# Exploring a nanobody interface with dihydrodipicolinate reductase

The surface covered by this nanobody was a stretch of strands and adjoining loops on dihydrodipicolinate reductase from *Pseudooceanicola marinus*. It mixed leucines, methionines and aromatic rings with polar and charged side chains.

Target sequence: MSLSHHTVPHGLCALACLAFLSPPAEASDTHTISNRNDFVALVAGAQLSALGVTMRIDGDGRIRGEMLGTGLSGRWHWRDDLFCRQLSWGDRRSKEECQTVTLISQTLRFTSDAGEGQSKDFWLRR

Starting nanobody: QVQLQESGGGLVQAGGSLRLSCAASERTDSYDALGWFRQGPGKEREFAAAISTDDGSTYYADSVKGRFTISRDNDKNTVYLQMNSLKPDDTAVYYCAAIRLGDSDAGFSLFLNFYWGQGTQVTVSS

Backbone model:
């Protein structure tokens, strides 16, 4: 019977679990936005920008902006934990999409299909 | 995947003109748009101009509207940017891009997929 080489790091690693205790105190900048009021407080008066896309999300349910130099508009509402919106761009219209919203430092991440789909990141600029 | 090569950059005096070219390694009809973006010293990359591969509609950032003209020659797989009335603020690396809208059952999404060239420097002296 042939055996694999066992390069065994030592069980002293088990001692490393001692205790640590030591988890760094590093603060996380990641925060899921779970209600409408927190979302509005975050986006009101801000410009959301990504390459080729800028928009503003107003507390009254409007979305205004541009994509590739052409007007972008839409409507949104908050449902449960989700940002739900419908967009128009030129002559195209999207269907309503409901997205989770996560703040990562100065970046707002929208994730489609209630958090199961693709993500799009926007810088918040005031 | 398409490969893009820009040419035509250089040094030009304010008020002058320059024509950029972008040669594609293959036909670009499978993309939704072709465009020019630019990145000035210490600035983020920004949209300048785009042309739809569907109907040839053209779009421009406000900062270049009326001075720049995007066009393409399908027979040569080439996209052009004619830049007139150049200003020192137009100094940038100019990037050609093929652009595909992200997948969406709704017909479009804010997720833009960019396929970049290497860039060409344009310097406008005062």
């Amino acid at each position: 019977m042939s055996l694999s080489h066992h390069t065994v790091p030592h069980g002293l690693c088990a001692l490393a679990c001692l205790a640590f205790l030591s988890p760094p105190a590093e603060a996380s900048d990641t925060h899921t936005i779970s209600n409408r009021n927190d979302f509005v407080a975050l986006v009101a008066g801000a410009q959301l920008s990504a390459l080729g896309v800028t928009m503003r999300i107003d507390g009254d349910g409007r979305i205004r902006g541009e994509m590739l130099g052409t007007g972008l508009s839409g409507r949104w509402h908050w449902r449960d934990d989700l940002f739900c919106r419908q967009l128009s761009w030129g002559d195209r219209r999207s269907k309503e999409e409901c997205q989770t919203v996560t703040l990562i430092s100065q970046t707002l991440r929208f994730t489609s299909d209630a958090g199961e789909g693709q993500s799009k990141d926007f810088w918040l600029r005031r | 995947q398409v490969q893009l090569q820009e040419s035509g950059g250089g040094l030009v005096q304010a008020g002058g003109s320059l024509r950029l070219s972008c040669a594609a390694s293959e036909r670009t009809d499978s993309y939704d748009a072709l465009g020019w973006f630019r990145q000035g010293p210490g600035k983020e990359r920004e949209f300048a101009a785009a042309i739809s591969t569907d109907d040839g509609s053209t779009y421009y950032a406000d900062s270049v509207k009326g001075r720049f003209t995007i066009s393409r020659d399908n027979d040569k797989n080439t996209v052009y940017l004619q830049m007139n009335s150049l200003k020192p603020d137009d100094t940038a690396v100019y990037y050609c891009a093929a652009i595909r809208l992200g997948d969406s059952d709704a017909g479009f999404s804010l997720f833009l997929n960019f396929y970049w060239g290497q860039g060409t420097q344009v310097t406008v002296s005062s």

All structures and effects on binding described here were computed from models of the complex, not measured. Residues are numbered sequentially along each chain, without an antibody numbering scheme. Each mutant was built from and compared with the template, meaning the best design up to that point, and its substitutions were carried forward only if it became the new template.

## F108I

Binder F108, in the CDR3 loop, lay against target M67, L87, S88, W89 and R92 through S94. The predicted change in binding for F108I was negligible, and the template stayed.

Isoleucine lost M67 but reached the others, suggesting that a branched hydrophobic side chain could do much of the ring's work.

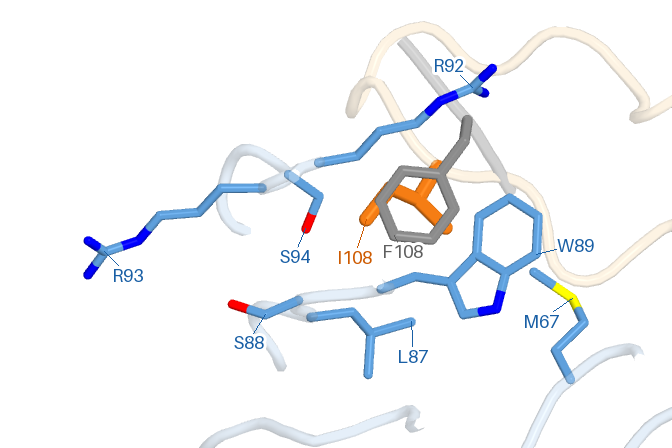
F108I near target M67, L87 and W89, with the old side chain in gray, the new one in orange and target residues in blue. These views use one predicted model apiece and draw its polar contacts as dashes; some don't hold up in repeat predictions, and the text doesn't count them.

## Y59F and L112M

Binder Y59, in CDR2, rested on target T70, while L112, in CDR3, touched target G52, V53, M67 and L68. When Y59F and L112M went into the binder, predicted affinity held, and neither was kept.

F59 still met T70, and M112 gave up only V53. The tyrosine hydroxyl seemed dispensable, and methionine looked like a reasonable nonpolar stand-in for leucine.

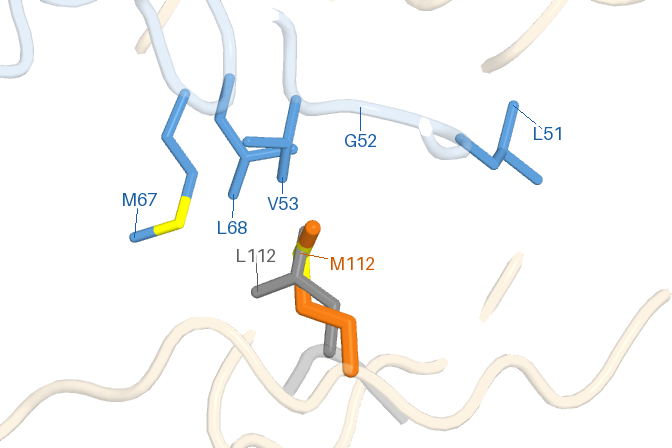
L112M beside target G52, V53, M67 and L68.

## D105G and F111N

Both CDR3 residues only grazed the target, D105 at K95 and F111 along Q118 to K120. In the D105G/F111N mutant, modelled binding was stronger than in the template, which it replaced.

N111 hydrogen-bonded to target Q118 and leaned on K120, while G105 had no lasting contact. Binder G107 gained a backbone hydrogen bond to target R92, and binder A106 left K95. A small amide may have suited this polar edge better than a phenyl ring, though glycine could also have helped the loop settle.

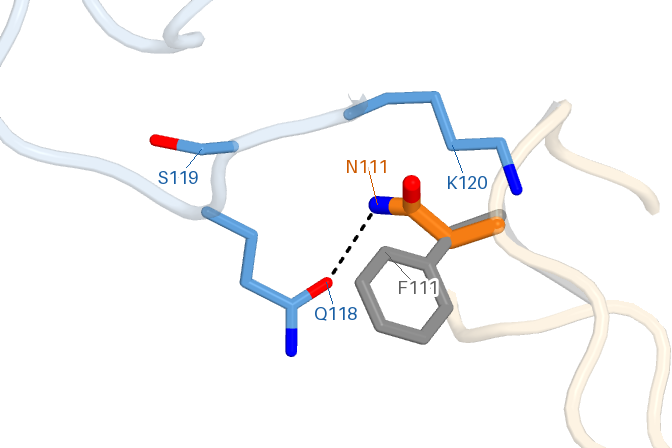
F111N beside target Q118, S119 and K120.

## L110F and L112R

Binder L110, in CDR3, sat among target M55, L72, L87 and F122, with a backbone hydrogen bond to K120. Binder L112 covered target G52, V53, M67 and L68. The computed effect of L110F with L112R was a large drop in binding.

The nanobody shifted. F110 now met target V53 and M67, R112 hydrogen-bonded to Q118, and binder D32 formed a salt bridge with R92. A bulky ring, a charge on a nonpolar patch, or both had probably displaced the loop.

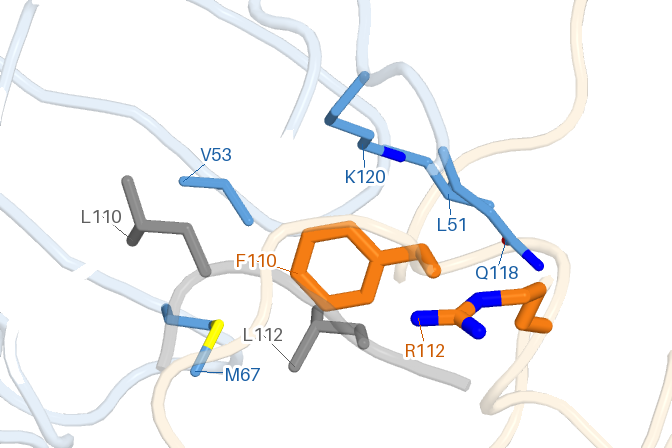
L110F and L112R near target V53, M67 and Q118, with the old binder laid onto the new pose.

## Y59D

Binder Y59 touched target T70 without hydrogen-bonding to it. With Y59D in the binder, predicted affinity rose, and this mutant became the template.

D59 contacted both G69 and T70 and formed a hydrogen bond with the threonine, plausibly because its short side chain put an acceptor in a suitable place. Farther away, binder A106 traded target S94 for K95, bonding backbone to backbone, and binder G107 lost its bond to R92.

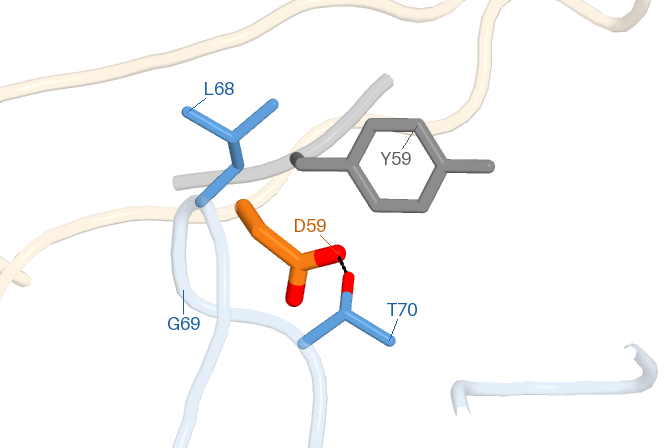
Y59D beside target L68, G69 and T70.

## D59Y, A106G and F114Y

Binder D59 hydrogen-bonded to target T70. In CDR3, A106 touched target K95 and E97, and F114 rested on L51. In the mutant carrying D59Y, A106G and F114Y, predicted binding was weaker than in the template.

Y59 lost the T70 bond, G106 made no stable contact, and binder N111 lost its bond to Q118. Y114 added one to the backbone of target L51. The losses may have outweighed that gain, but this mutant could not separate the substitutions.

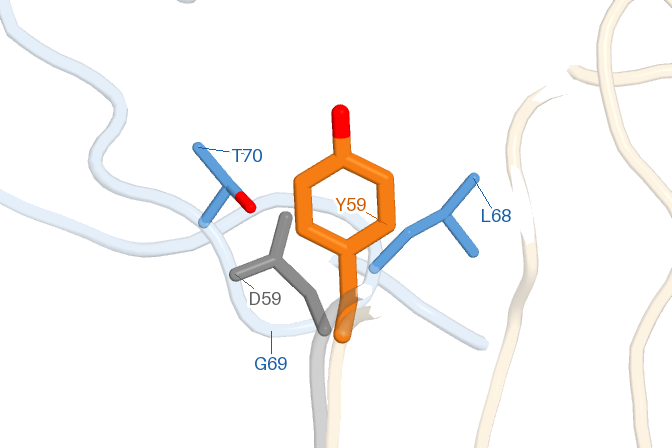
D59Y beside target L68, G69 and T70.

## A33F and A106G

Binder A33, in CDR1, scarcely reached target L68, while A106 contacted E97 and bonded to the backbone of K95. The predicted result of A33F with A106G was an increase in binding, and both entered the template.

F33 lay against target L68 and W89, whereas G106 merely brushed R93 through K95. Added hydrophobic contact was a plausible explanation, although a more flexible CDR3 might have contributed.

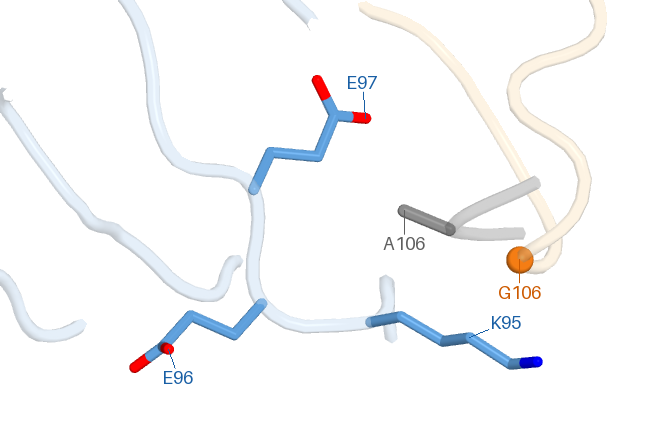
A106G near target K95, E96 and E97.

## S104E and L110K

Binder S104, in CDR3, skimmed target E97, and L110 nestled among M55, M67, L72, L87 and F122. When S104E and L110K were introduced, predicted affinity fell sharply.

K110 kept only L87 from that cluster and lost the backbone bond to K120. Both new charges also faced their own kind, E104 near target E97 and K110 near target R85. Repulsion and lost hydrophobic contact probably overwhelmed a new backbone bond from binder G105 to K95.

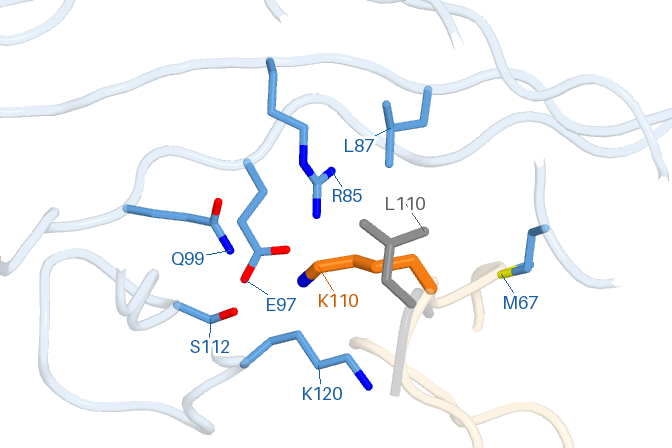
L110K with target M67, R85, L87 and K120.

## D59Y

Binder D59 touched target G69 and hydrogen-bonded to T70. In the mutant with D59Y alone, modelled binding was weaker than in the template.

Tyrosine stayed against T70 but lost G69 and the hydrogen bond. This isolated reversal supported the idea that aspartate's compact polar group suited the site.

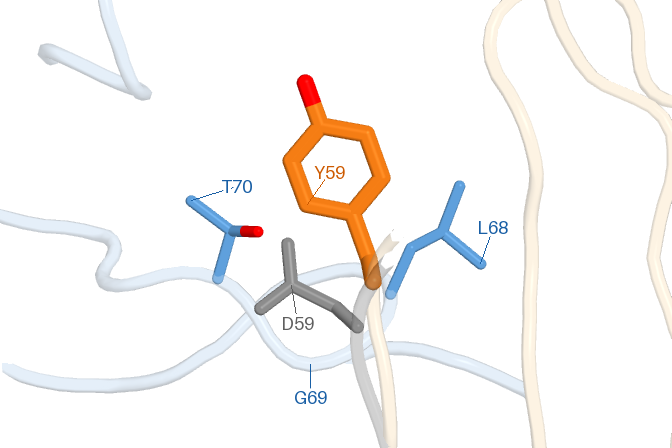
D59Y next to target G69 and T70.

## G105S, L112T and F114W

Binder G105 brushed target K95, L112 covered G52, M67 and L68, and F114 met L51. For G105S, L112T and F114W together, the computed change in binding was a large decrease.

T112 left the hydrophobic patch and only grazed target K120, while binder L110 lost L72. S105 bonded to K95, W114 extended to L68, and binder D32 paired with R92. These gains apparently could not replace the leucine, although the larger tryptophan or the loss of glycine may also have disturbed the loop.

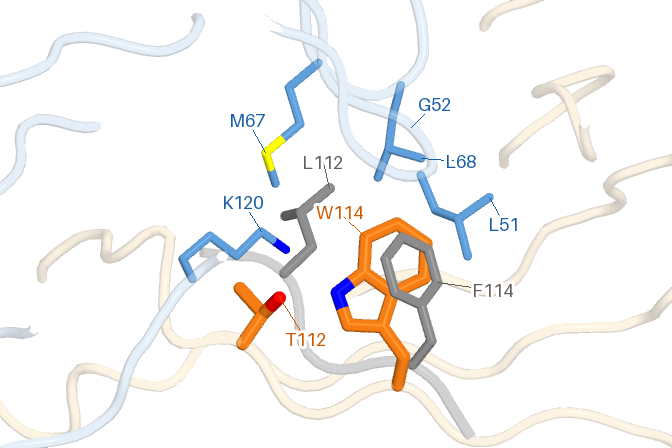
L112T and F114W near target L51, M67, L68 and K120, with the old binder laid onto the new pose.

## N111W

In this template, binder N111 rested against target K120. Putting N111W into the binder lowered its predicted affinity.

Tryptophan kept K120 and added S119, so the contacts did not explain the decline. A large ring may simply have been a poor match for this polar edge.

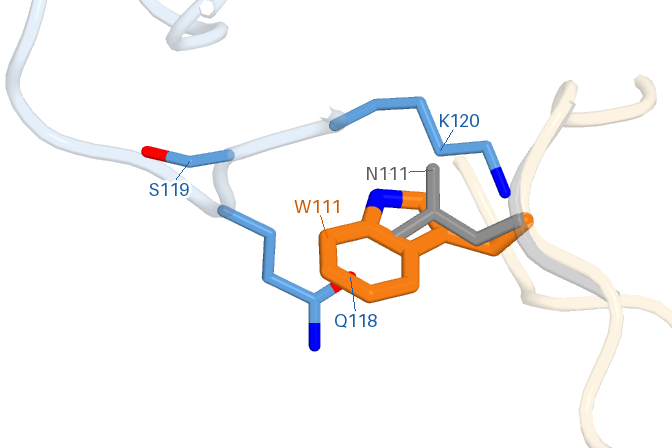
N111W beside target Q118, S119 and K120.

## D59H and I99W

Binder D59 engaged target G69 and T70, and I99, in CDR3, sat on L68. In the D59H/I99W mutant, predicted binding was far weaker than in the template.

H59 still hydrogen-bonded to T70 but no longer lay against G69, and W99 still met L68. Binder F33, however, lost L68, and binder N111 and L112 also shed contacts. Tryptophan may have crowded its neighbours, though histidine could have shared the blame.

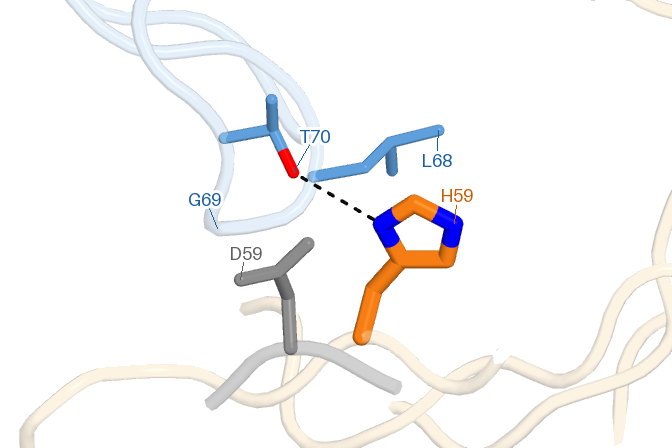
D59H beside target L68, G69 and T70.

## L101Y and N111Y

Binder L101, in CDR3, touched target W89, and N111 touched K120. The modelled effect of L101Y with N111Y was a decrease in binding.

Y101 kept W89 and hydrogen-bonded to target R92. Y111 spread along Q118 to K120 and bonded to the target's S112. These added contacts gave no clear reason for the loss, though it echoed the earlier results with rings at binder position 111.

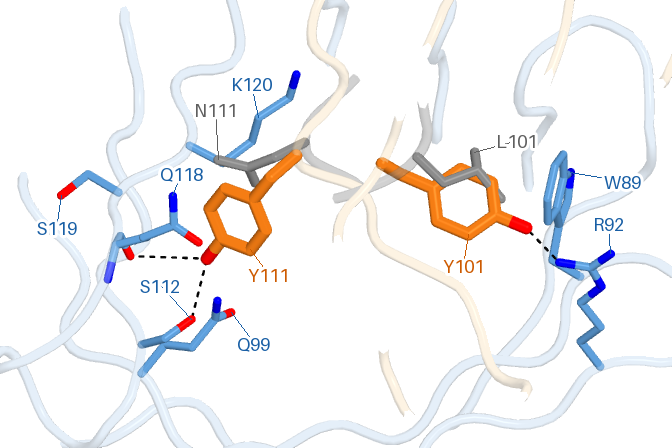
L101Y and N111Y with target W89, R92, S112 and Q118 through K120.

## N111T and F114V

Binder N111 lay against target K120, and F114 against L51. Once N111T and F114V were in place, predicted affinity fell.

T111 hardly reached K120. V114 still touched target L51, but the binder's framework residue R45 no longer did. The two branched replacements may have loosened the fit at both sites.

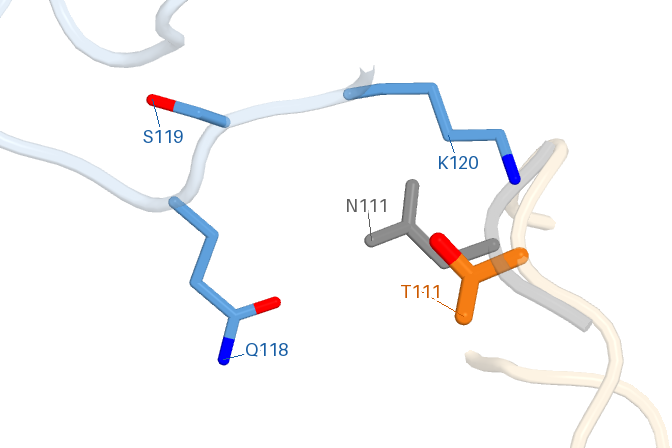
N111T beside target Q118, S119 and K120.

## F33V, L101V and F114Y

Binder F33 spanned target L68 and W89, L101 also met W89, and F114 rested on L51. In the mutant combining F33V, L101V and F114Y, computed binding was stronger than in the template, and all three were adopted.

V33 kept L68, V101 kept W89, and Y114 added a hydrogen bond to the L51 backbone. Binder D32 formed a salt bridge with target R92, and binder D62 no longer sat near the like-charged target E66, though binder N111 left K120 and L112 left G52. The smaller valines may have let the nanobody settle more comfortably. Both the Y114 bond and the salt bridge had appeared in poorer mutants, so neither guaranteed a gain.

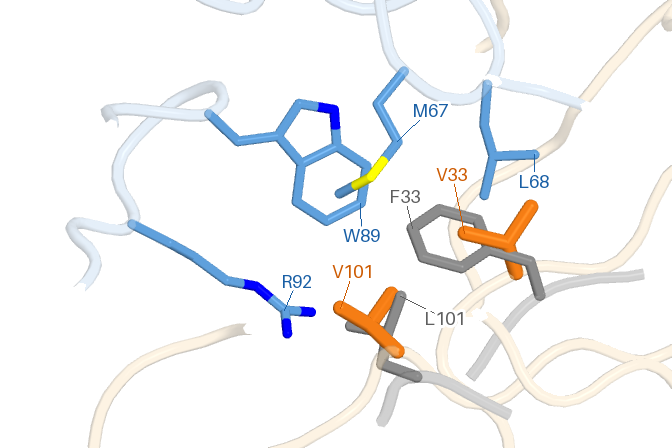
F33V and L101V near target M67, L68, W89 and R92.

## G105R and L112R

Binder G105 lightly touched target K95, while L112 covered M67 and L68. The predicted change for G105R with L112R was a steep loss of binding.

The complex could not be modelled reliably, leaving no contacts to interpret. Likely problems were a charge on the nonpolar patch and another positive charge near K95.

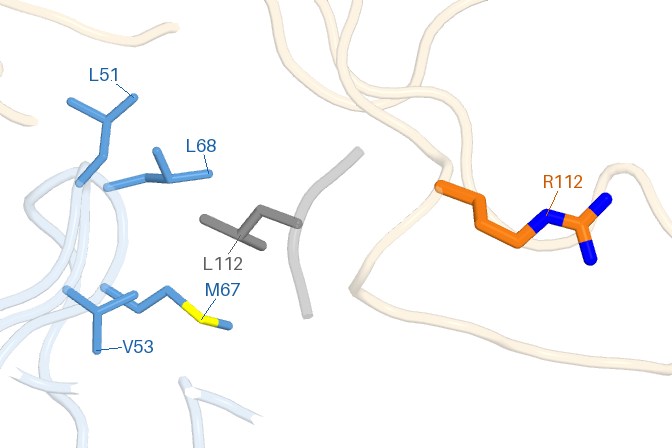
L112R near target L51, V53, M67 and L68, with the mutant laid onto the template's pose.

## I99M and S109I

Binder I99 sat on target L68, and S109, in CDR3, just reached M67. When I99M and S109I went in, predicted affinity dropped substantially.

M99 kept L68, and I109 only skimmed E97 and Q118. Next door, binder L110 lost target M55 and its backbone bond to K120, while binder S104 lost a hydrogen bond to E97. Bulk at 109 may have distorted the loop, although I99M was not tested separately.

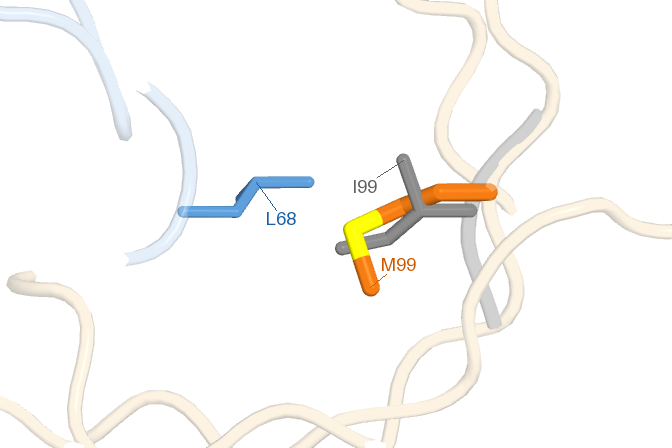
I99M beside target L68.

## D32N, V101L and N111L

Binder D32, in CDR1, paired with target R92, V101 touched W89, and N111 hydrogen-bonded to the S119 backbone. In the D32N/V101L/N111L mutant, modelled binding was much weaker than in the template.

Neutral N32 made only glancing contact with R92. L101 touched target W89 and R92, and L111 met Q118 and K120 without the hydrogen bond. Nonpolar contact probably could not make up for the lost polar interactions.

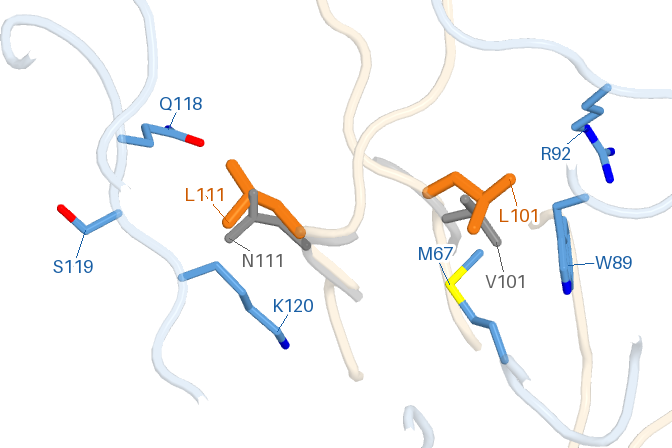
V101L and N111L near target W89, R92 and Q118 through K120.

## A33V, Y59D, L101V, D105G, A106G, F111N and F114Y

The best design carried these substitutions relative to the start. Its interface was modelled with confidence, and its predicted binding was far better than that of the starting nanobody.

Final sequence: QVQLQESGGGLVQAGGSLRLSCAASERTDSYDVLGWFRQGPGKEREFAAAISTDDGSTDYADSVKGRFTISRDNDKNTVYLQMNSLKPDDTAVYYCAAIRVGDSGGGFSLNLNYYWGQGTQVTVSS

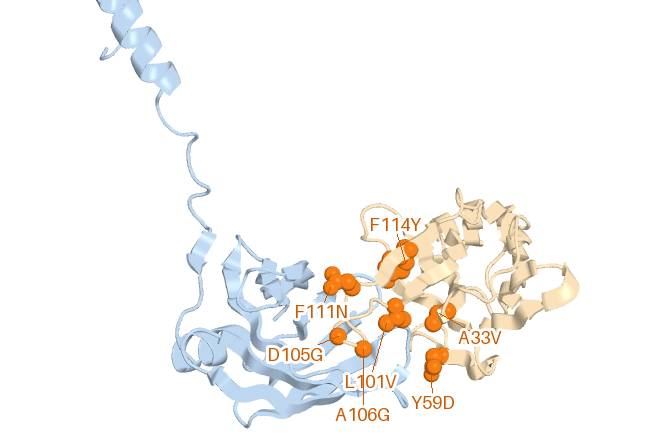
The whole final complex, with the target in pale blue, the binder in pale orange and side chains that differ from the start as orange spheres.

## What this target wanted from a binder

The predictions favored a hydrophobic core built on CDR3. Binder L110 sat among target M55, M67, L72, L87 and F122, binder L112 covered M67 and L68, and binder F108 lay around L87 and W89. Isoleucine at 108 and methionine at 112 appeared tolerable. Around this core, binder V33, F47 and I99 met target L68, V101 met W89, and binder F37, R45, Y114 and W116 surrounded target L51.

At the edges, the models favored small polar side chains with specific partners: binder D59 with target T70, N111 with the Q118 to K120 strand, D32 with R92, and S104 with E97. The glycines at 105 and 106, the valines and Y114 all arrived alongside other substitutions, so their individual value remained uncertain.

The predictions argued against tyrosine at 59 and tryptophan at 111, each tested alone. Combined substitutions also warned against lysine or phenylalanine at 110, charged or polar residues at 112, other replacements for N111, and added bulk at 99 or 109. New peripheral contacts did not rescue predicted binding in any mutant that disrupted the hydrophobic core.